The target was an antibiotic biosynthesis monooxygenase from Enterobacterales: MALWQATFIFEKREYDDEFYALNKQIEQATLQSTGYLGMDSFRSADGKRLINNYYWSEREGMDASINDAHHLQAKQKSTQWIAGYQVIIAQIESTHNHQLEHPLQSFSHR

The starting design was a 77-residue minibinder: MDALQAELLAEVQAEAGADYRVEAEELFATDRPMPPLRNRQPFDGDSPDHPAYVIYERRRDPATGLYRTFWLSPYRR

Co-folded model of the target and the binder:
């Protein structure tokens, strides 16, 4: 069984009500995607850079989340909300966890 | 609101504290077996209208056998 990860690295510009409404729809659609395991989120020390990691046990769910119409729409309008971004899509070769709460913690011995 | 949703709301409300009012909604339920999940996700607000974070949680309902997924949003009072 393969594990999949999408990582979004971005720097904010400014969020408005349209962003919050659209982002809620995106995140709720991701929650319903096949095989979704959860996410974790980090900030750089100066707070300017955000790193969001999402995990799936099924590629189909990851692909559906990435290609969601609301998500694509947010990317197209992103210049008012996001100063820049990097996306990384990966299949996880291996994972190991020791006493850390994490979306992949139940898979560390597979 | 049923007993499972009320229990989860009370837990998240206690965590968030008195400066916040937590709202809960059920997003979906499935009979497909899934592990329990609880995740805190940044939402980057912090106002009466936009929360700083949200909690989403999946629990198996013992009464129905369904795996139910909830979205819980603390709003600053």
């Amino acid at each position: 069984m393969a594990l999949w990860q999408a990582t979004f690295i971005f720097e904010k510009r400014e969020y408005d009500d349209e962003f919050y409404a659209l982002n809620k729809q995106i995140e709720q659609a991701t929650l319903q995607s096949t095989g979704y395991l959860g996410m974790d989120s980090f900030r750089s020390a100066d707070g300017k850079r955000l790193i969001n990691n999402y995990y799936w046990s099924e590629r189909e769910g990851m692909d559906a989340s990435i290609n969601d119409a609301h998500h694509l729409q947010a990317k197209q309008k992103s210049t008012q909300w996001i100063a820049g971004y990097q996306v990384i899509i990966a299949q996880i070769e291996s994972t190991h966890n020791h006493q850390l709460e994490h979306p992949l913690q139940s898979f560390s011995h597979r | 609101m049923d007993a499972l949703q009320a229990e989860l709301l009370a837990e998240v409300q206690a965590e968030a504290g008195a400066d916040y009012r937590v709202e809960a909604e059920e997003l979906f339920a499935t009979d497909r077996p899934m592990p329990p999940l609880r995740n805190r996700q940044p939402f980057d607000g912090d106002s009466p209208d936009h929360p700083a974070y949200v909690i989403y949680e999946r629990r198996r309902d013992p009464a129905t056998g369904l795996y139910r997924t909830f979205w819980l949003s603390p709003y600053r009072r």

The site spanned a target helix, carrying F19, Y20, K24, E27 and L31, and a neighbouring strand running from L37 to R43. It offered nonpolar side chains, accessible backbone groups and a basic patch at K12 and R43. The structures and the effects of all substitutions were computed rather than measured. Each step altered the parent sequence, meaning the best binder design up to that point.

What N39S/Q41M produced was essentially unaltered predicted binding. Both new side chains still lay against target M39, but hydrogen bonds to its backbone and to target E27 disappeared. Those bonds seemed dispensable here, perhaps because water could replace them. The parent sequence was kept.

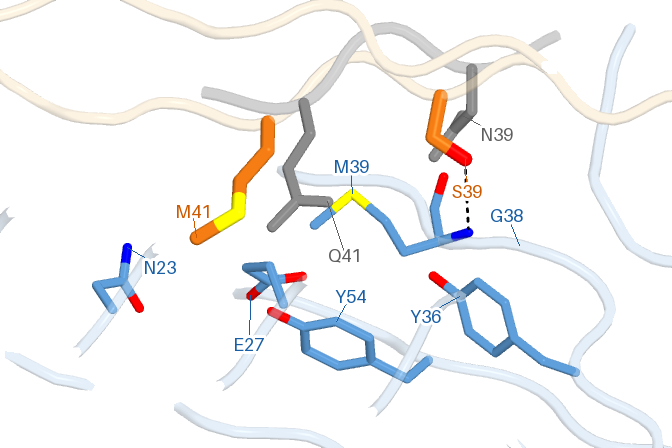
N39S/Q41M near target E27, G38 and M39, with old side chains gray, new ones orange and target residues blue. The close-ups each come from a single predicted structure, whose polar contacts are dashed; only those that persist from model to model count as bonds in the text.

If E25Q/G45L were made, binding would probably be compromised. Binder E25 had formed a salt bridge with target K24, and G45 had grazed target Y20; the variant could not be placed reliably and was dropped. Either the lost charge or a bulkier, less flexible loop could have been responsible.

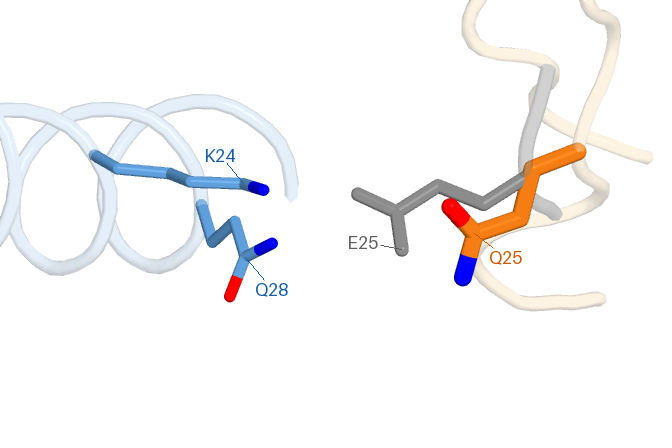
E25Q beside target K24 and Q28.

Within the binder, F28H/R58E hardly altered predicted affinity and was not retained. Histidine kept the phenylalanine's contact with target Q32 but not with L31, while position 58 lost its marginal contact with target L31 and Y36. New packing between binder L37 and target L37 may have offset the losses.

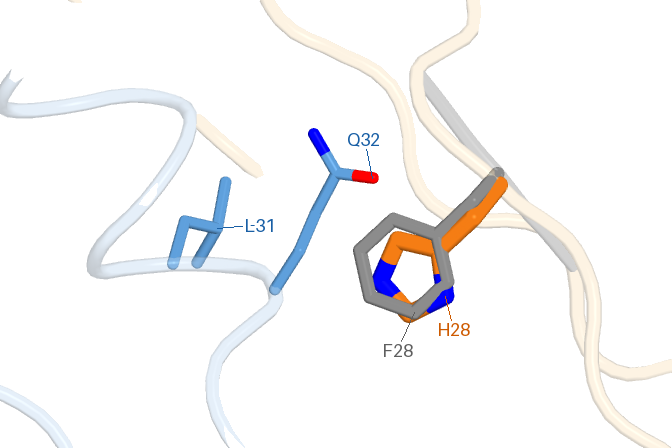
F28H beside target L31 and Q32.

L27Y/W71Q produced about the same modelled binding, leaving the parent sequence in place. Tyrosine preserved the leucine's contact with target Q28 and also reached L31, whereas glutamine gave up the tryptophan's packing against target K24 and E27. Gain and loss along the helix may have cancelled.

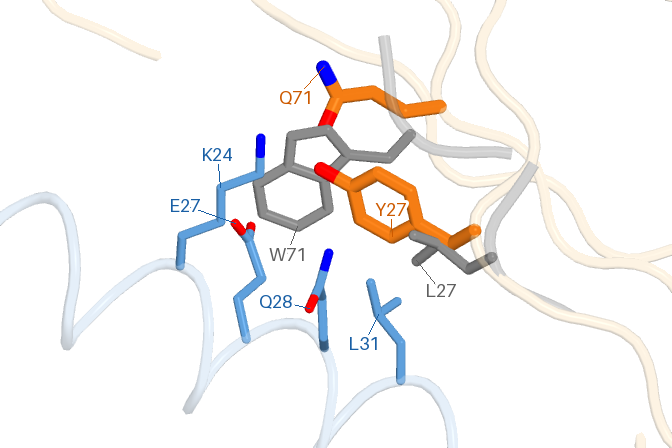
L27Y/W71Q with target K24, E27, Q28 and L31.

With L9A, binding would probably be untouched. Neither residue at this position in the binder's helix made lasting contact with the target. Some contacts shifted elsewhere without evident benefit, and the substitution was set aside.

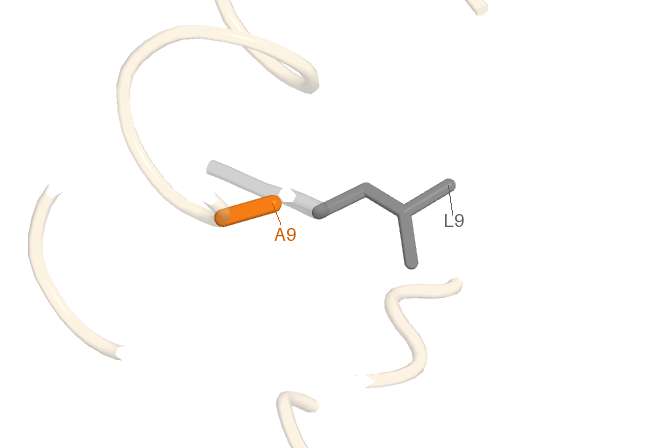
L9A, with no target residue near enough to be shown.

The E25N/H50S change decreased predicted affinity, gave no dependable pose and was rejected. It removed both the charge facing target K24 and a loop histidine that had hydrogen-bonded to target D17 and rested against Y20. Either loss might have mattered.

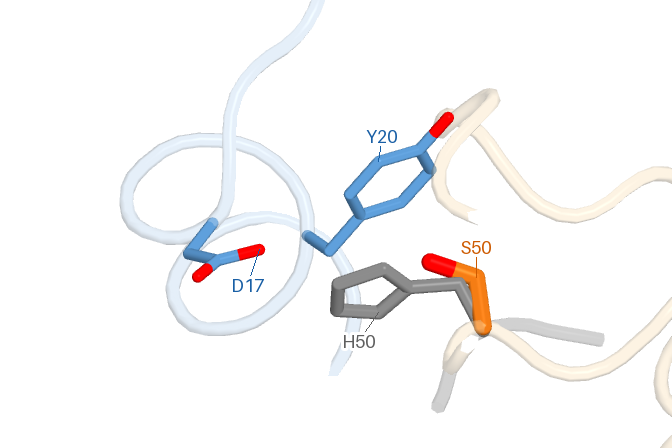
H50S, overlaid on the parent's pose, near target D17 and Y20.

What M34L/D44T produced was weaker predicted binding and an uncertain placement, so it too was discarded. Binder M34 had made no persistent contact, but D44 had formed salt bridges with target K12 and R43. Losing the carboxylate at this basic patch was the likelier cause, although the pair was not separated.

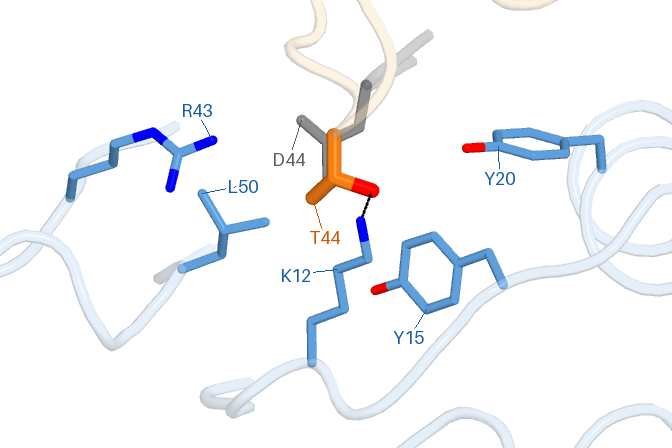
D44T among target K12, Y15, Y20 and R43.

If L37N/Q41G were made, binding would probably be much the same. Binder L37 had only brushed the target strand, as did asparagine, while glycine gave up the hydrogen bond to target E27 and the packing against M39. Glutamine again seemed dispensable in this parent sequence, which stayed unchanged.

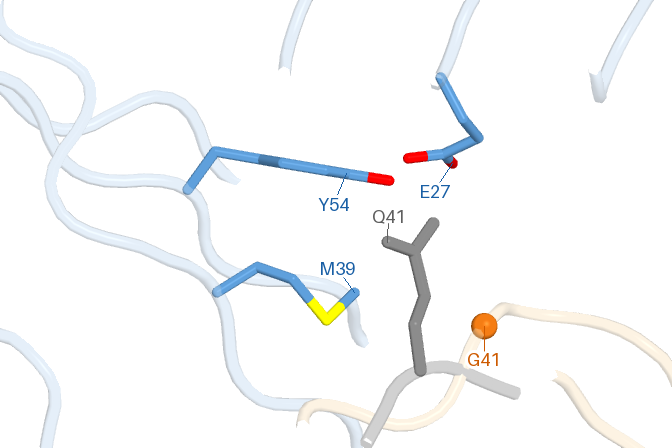
Q41G near target E27, M39 and Y54.

The E25V/Y56M change sharply decreased predicted affinity, left no credible pose and was dropped. Binder Y56 had lain against target L31 and hydrogen-bonded to target Y36, a dual role that methionine would fill poorly. The salt bridge to target K24 was also removed again, so the damage may have been shared.

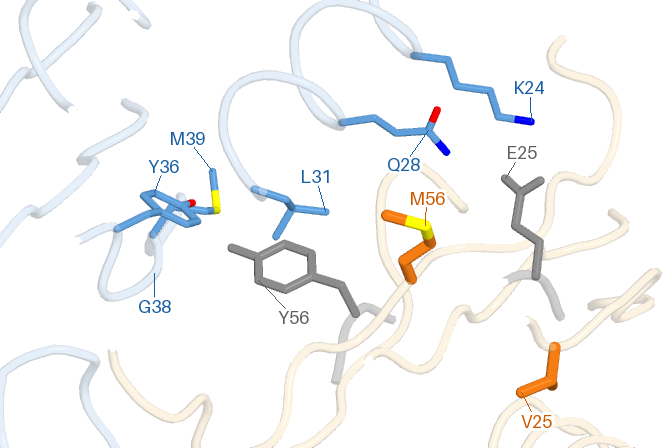
E25V/Y56M, overlaid on the parent's pose, with target K24, L31 and Y36.

What P42L produced was far tighter predicted binding, and it entered the parent sequence. Proline had simply rested against target S41; leucine added a backbone hydrogen bond to that residue and packed against target F42 as well. Proline lacks an amide hydrogen, so replacing it plausibly let the binder strand pair better with the target strand, while supplying more nonpolar surface. Nearby, binder F43 reached target F19, and binder Q41 bonded to target N23.

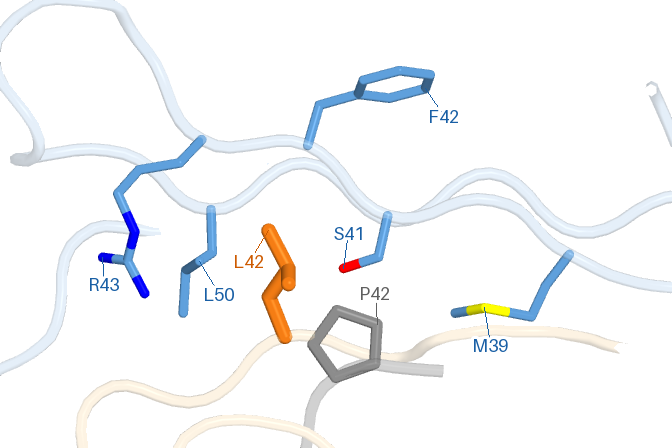
P42L alongside target M39, S41, F42 and L50.

If F28E/F43A were added, binding would probably be compromised, and the pair was not kept. Binder F28 had covered target L31 and Q32, and binder F43 had lain against target F19, Y20 and N23. Their replacements made only backbone hydrogen bonds, suggesting a cost from lost packing at one or both positions.

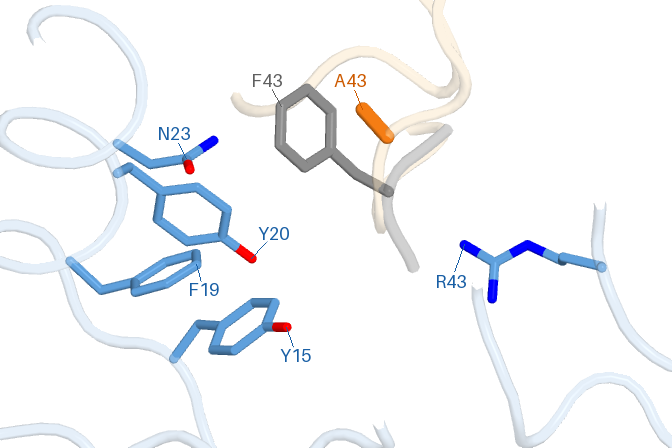
F43A facing target F19, Y20, N23 and R43.

Within the binder, L27E/F43W greatly decreased predicted affinity and was rejected. No trustworthy pose remained to explain why. A charge may have been unwelcome where leucine had packed against target Q28, or tryptophan too large for the space beside target F19 and Y20.

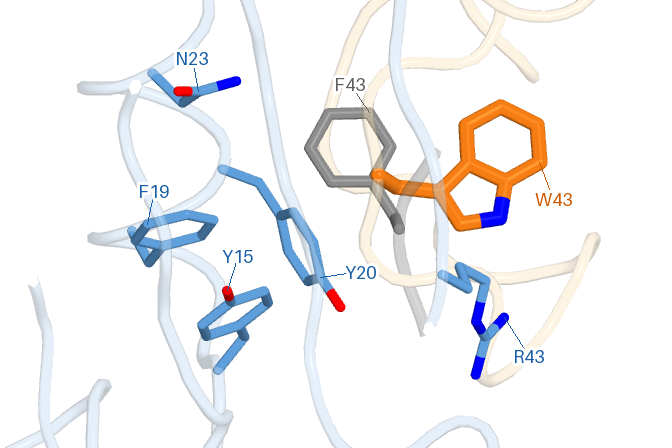
F43W facing target F19, Y20, N23 and R43.

R40G/Q41Y produced weaker modelled binding and was set aside. Tyrosine kept the hydrogen bond to target N23 and extended its packing to target N23 and N52, while position 40 stayed at the margin. The contacts did not explain the decline, though glycine may have loosened the binder strand.

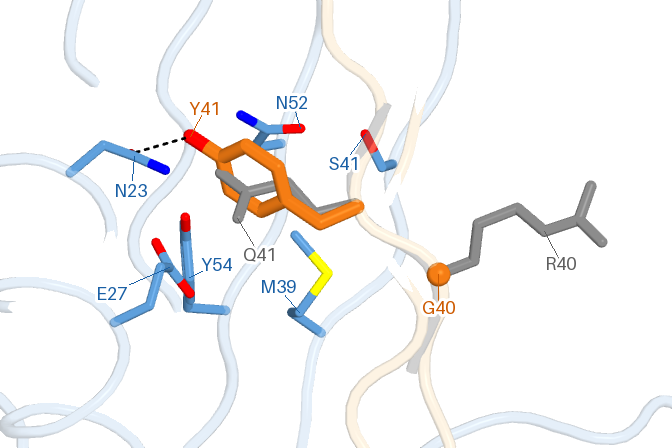
R40G/Q41Y with target N23, E27, M39, S41 and N52.

With R58Y, binding would probably suffer, so arginine stayed. Both residues hydrogen-bonded to the backbone of target L31. The ring also packed against that leucine, but binder L37 and T69 lost their hold on it, suggesting that one contact had displaced others.

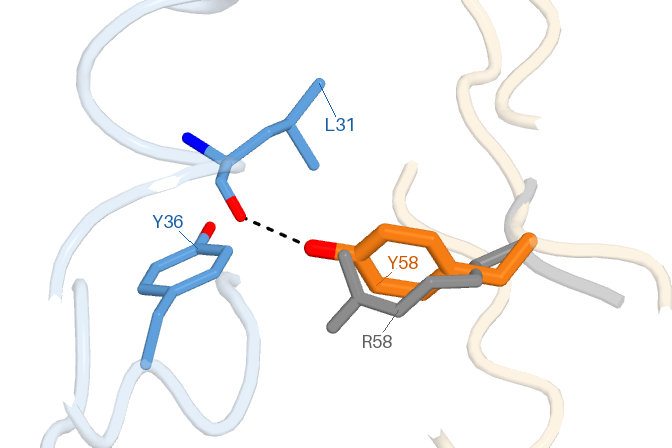
R58Y beside target L31 and Y36.

The F28Q change decreased predicted affinity and was not carried forward. Packing against target L31 and Q32 gave way to a backbone hydrogen bond with Q32, as it had with glutamate. Since histidine had been tolerated in an earlier pair, a ring able to lie against target Q32 seemed to be the useful feature.

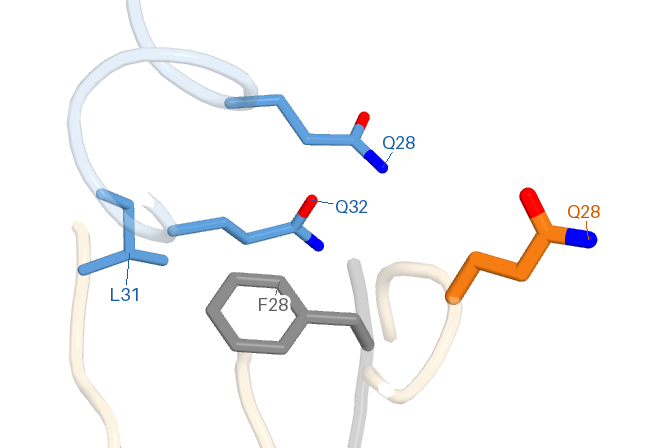
F28Q beside target Q28, L31 and Q32.

What N39S/F43L produced was tighter predicted binding, and both substitutions joined the parent sequence. Serine preserved the hydrogen bond to the backbone of target M39. Leucine gave up the ring's packing on the target helix, and its backbone hydrogen bond went to target Y20 instead of R43, while binder L42 reached target L50. Smaller side chains may have let this segment settle better, but neither could be credited alone.

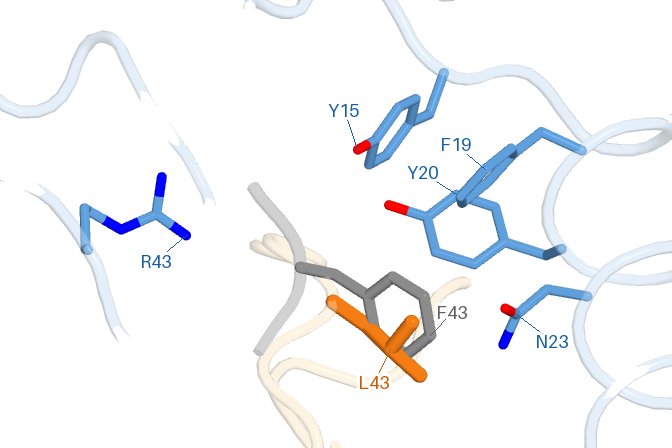
F43L among target F19, Y20, N23 and R43.

If M34R/P74V were made, binding would probably be improved, and this variant became the parent sequence. Methionine had only skimmed target L31 and Q32, whereas arginine hydrogen-bonded to the backbone of target Q32 and S33. Free carbonyls at the end of a helix suit such a donor. Position 74 made no steady target contact before or after, but valine might have contributed by stabilizing its own strand.

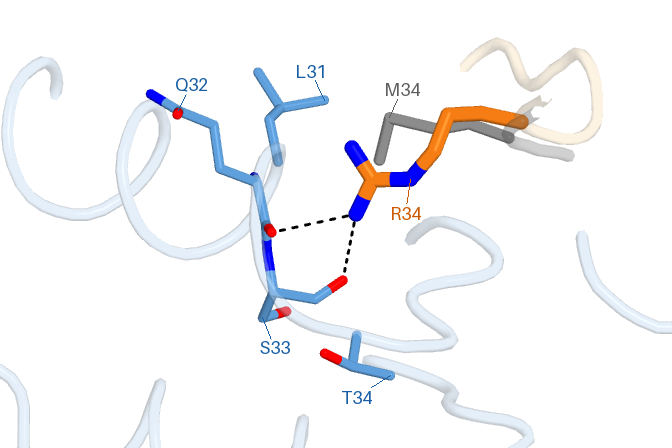
M34R near target L31, Q32, S33 and T34.

Within the binder, F28S/D44E severely decreased predicted affinity and was discarded. Serine lost the ring's packing and scarcely reached target Q32. The longer glutamate kept the salt bridge to target R43 and touched L50, but lost the bridge to K12. Both losses plausibly counted.

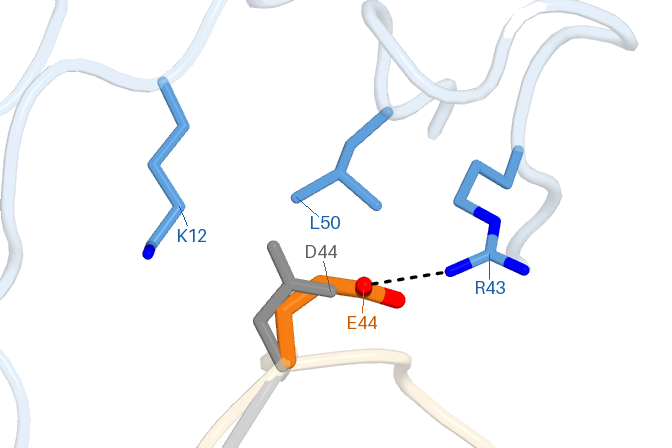
D44E with target K12, R43 and L50.

The best design overall carried M34R/N39S/P42L/F43L/P74V, had a confidently modelled interface and was predicted to bind far better than the starting design: MDALQAELLAEVQAEAGADYRVEAEELFATDRPRPPLRSRQLLDGDSPDHPAYVIYERRRDPATGLYRTFWLSVYRR

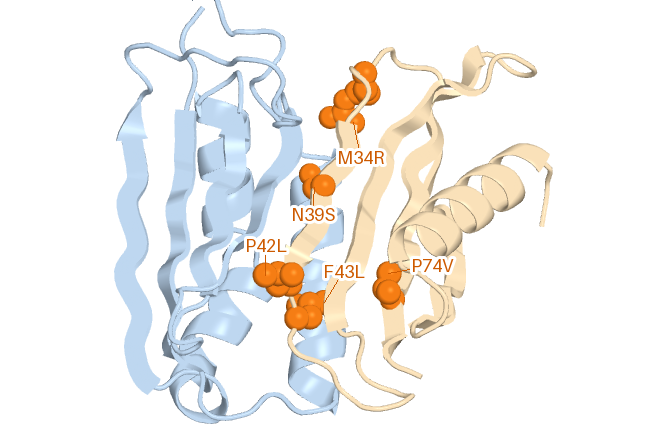
The final complex, with the target pale blue, the binder pale orange and substituted side chains as orange spheres.

The predictions favored, above all, a binder strand able to hydrogen-bond along target M39 to S41, with leucine rather than proline at binder position 42 reaching target F42 and L50. On the target helix, they favored a ring at binder position 28 and nonpolar cover for target L31 from binder L37, Y56 and T69, with arginine rather than tyrosine at 58. Binder S39 with L43, and R34 with V74, were favored as pairs.

The favored design also kept binder E25 opposite target K24, D44 between target K12 and R43, and H50 against target D17 and Y20, although the evidence for these, as for Y56, came only from paired substitutions. The predictions argued against removing those partners, replacing the ring at 28 with an acyclic polar side chain, or introducing L27E/F43W or R40G/Q41Y. Extra local contact from a larger side chain did not by itself ensure better predicted binding.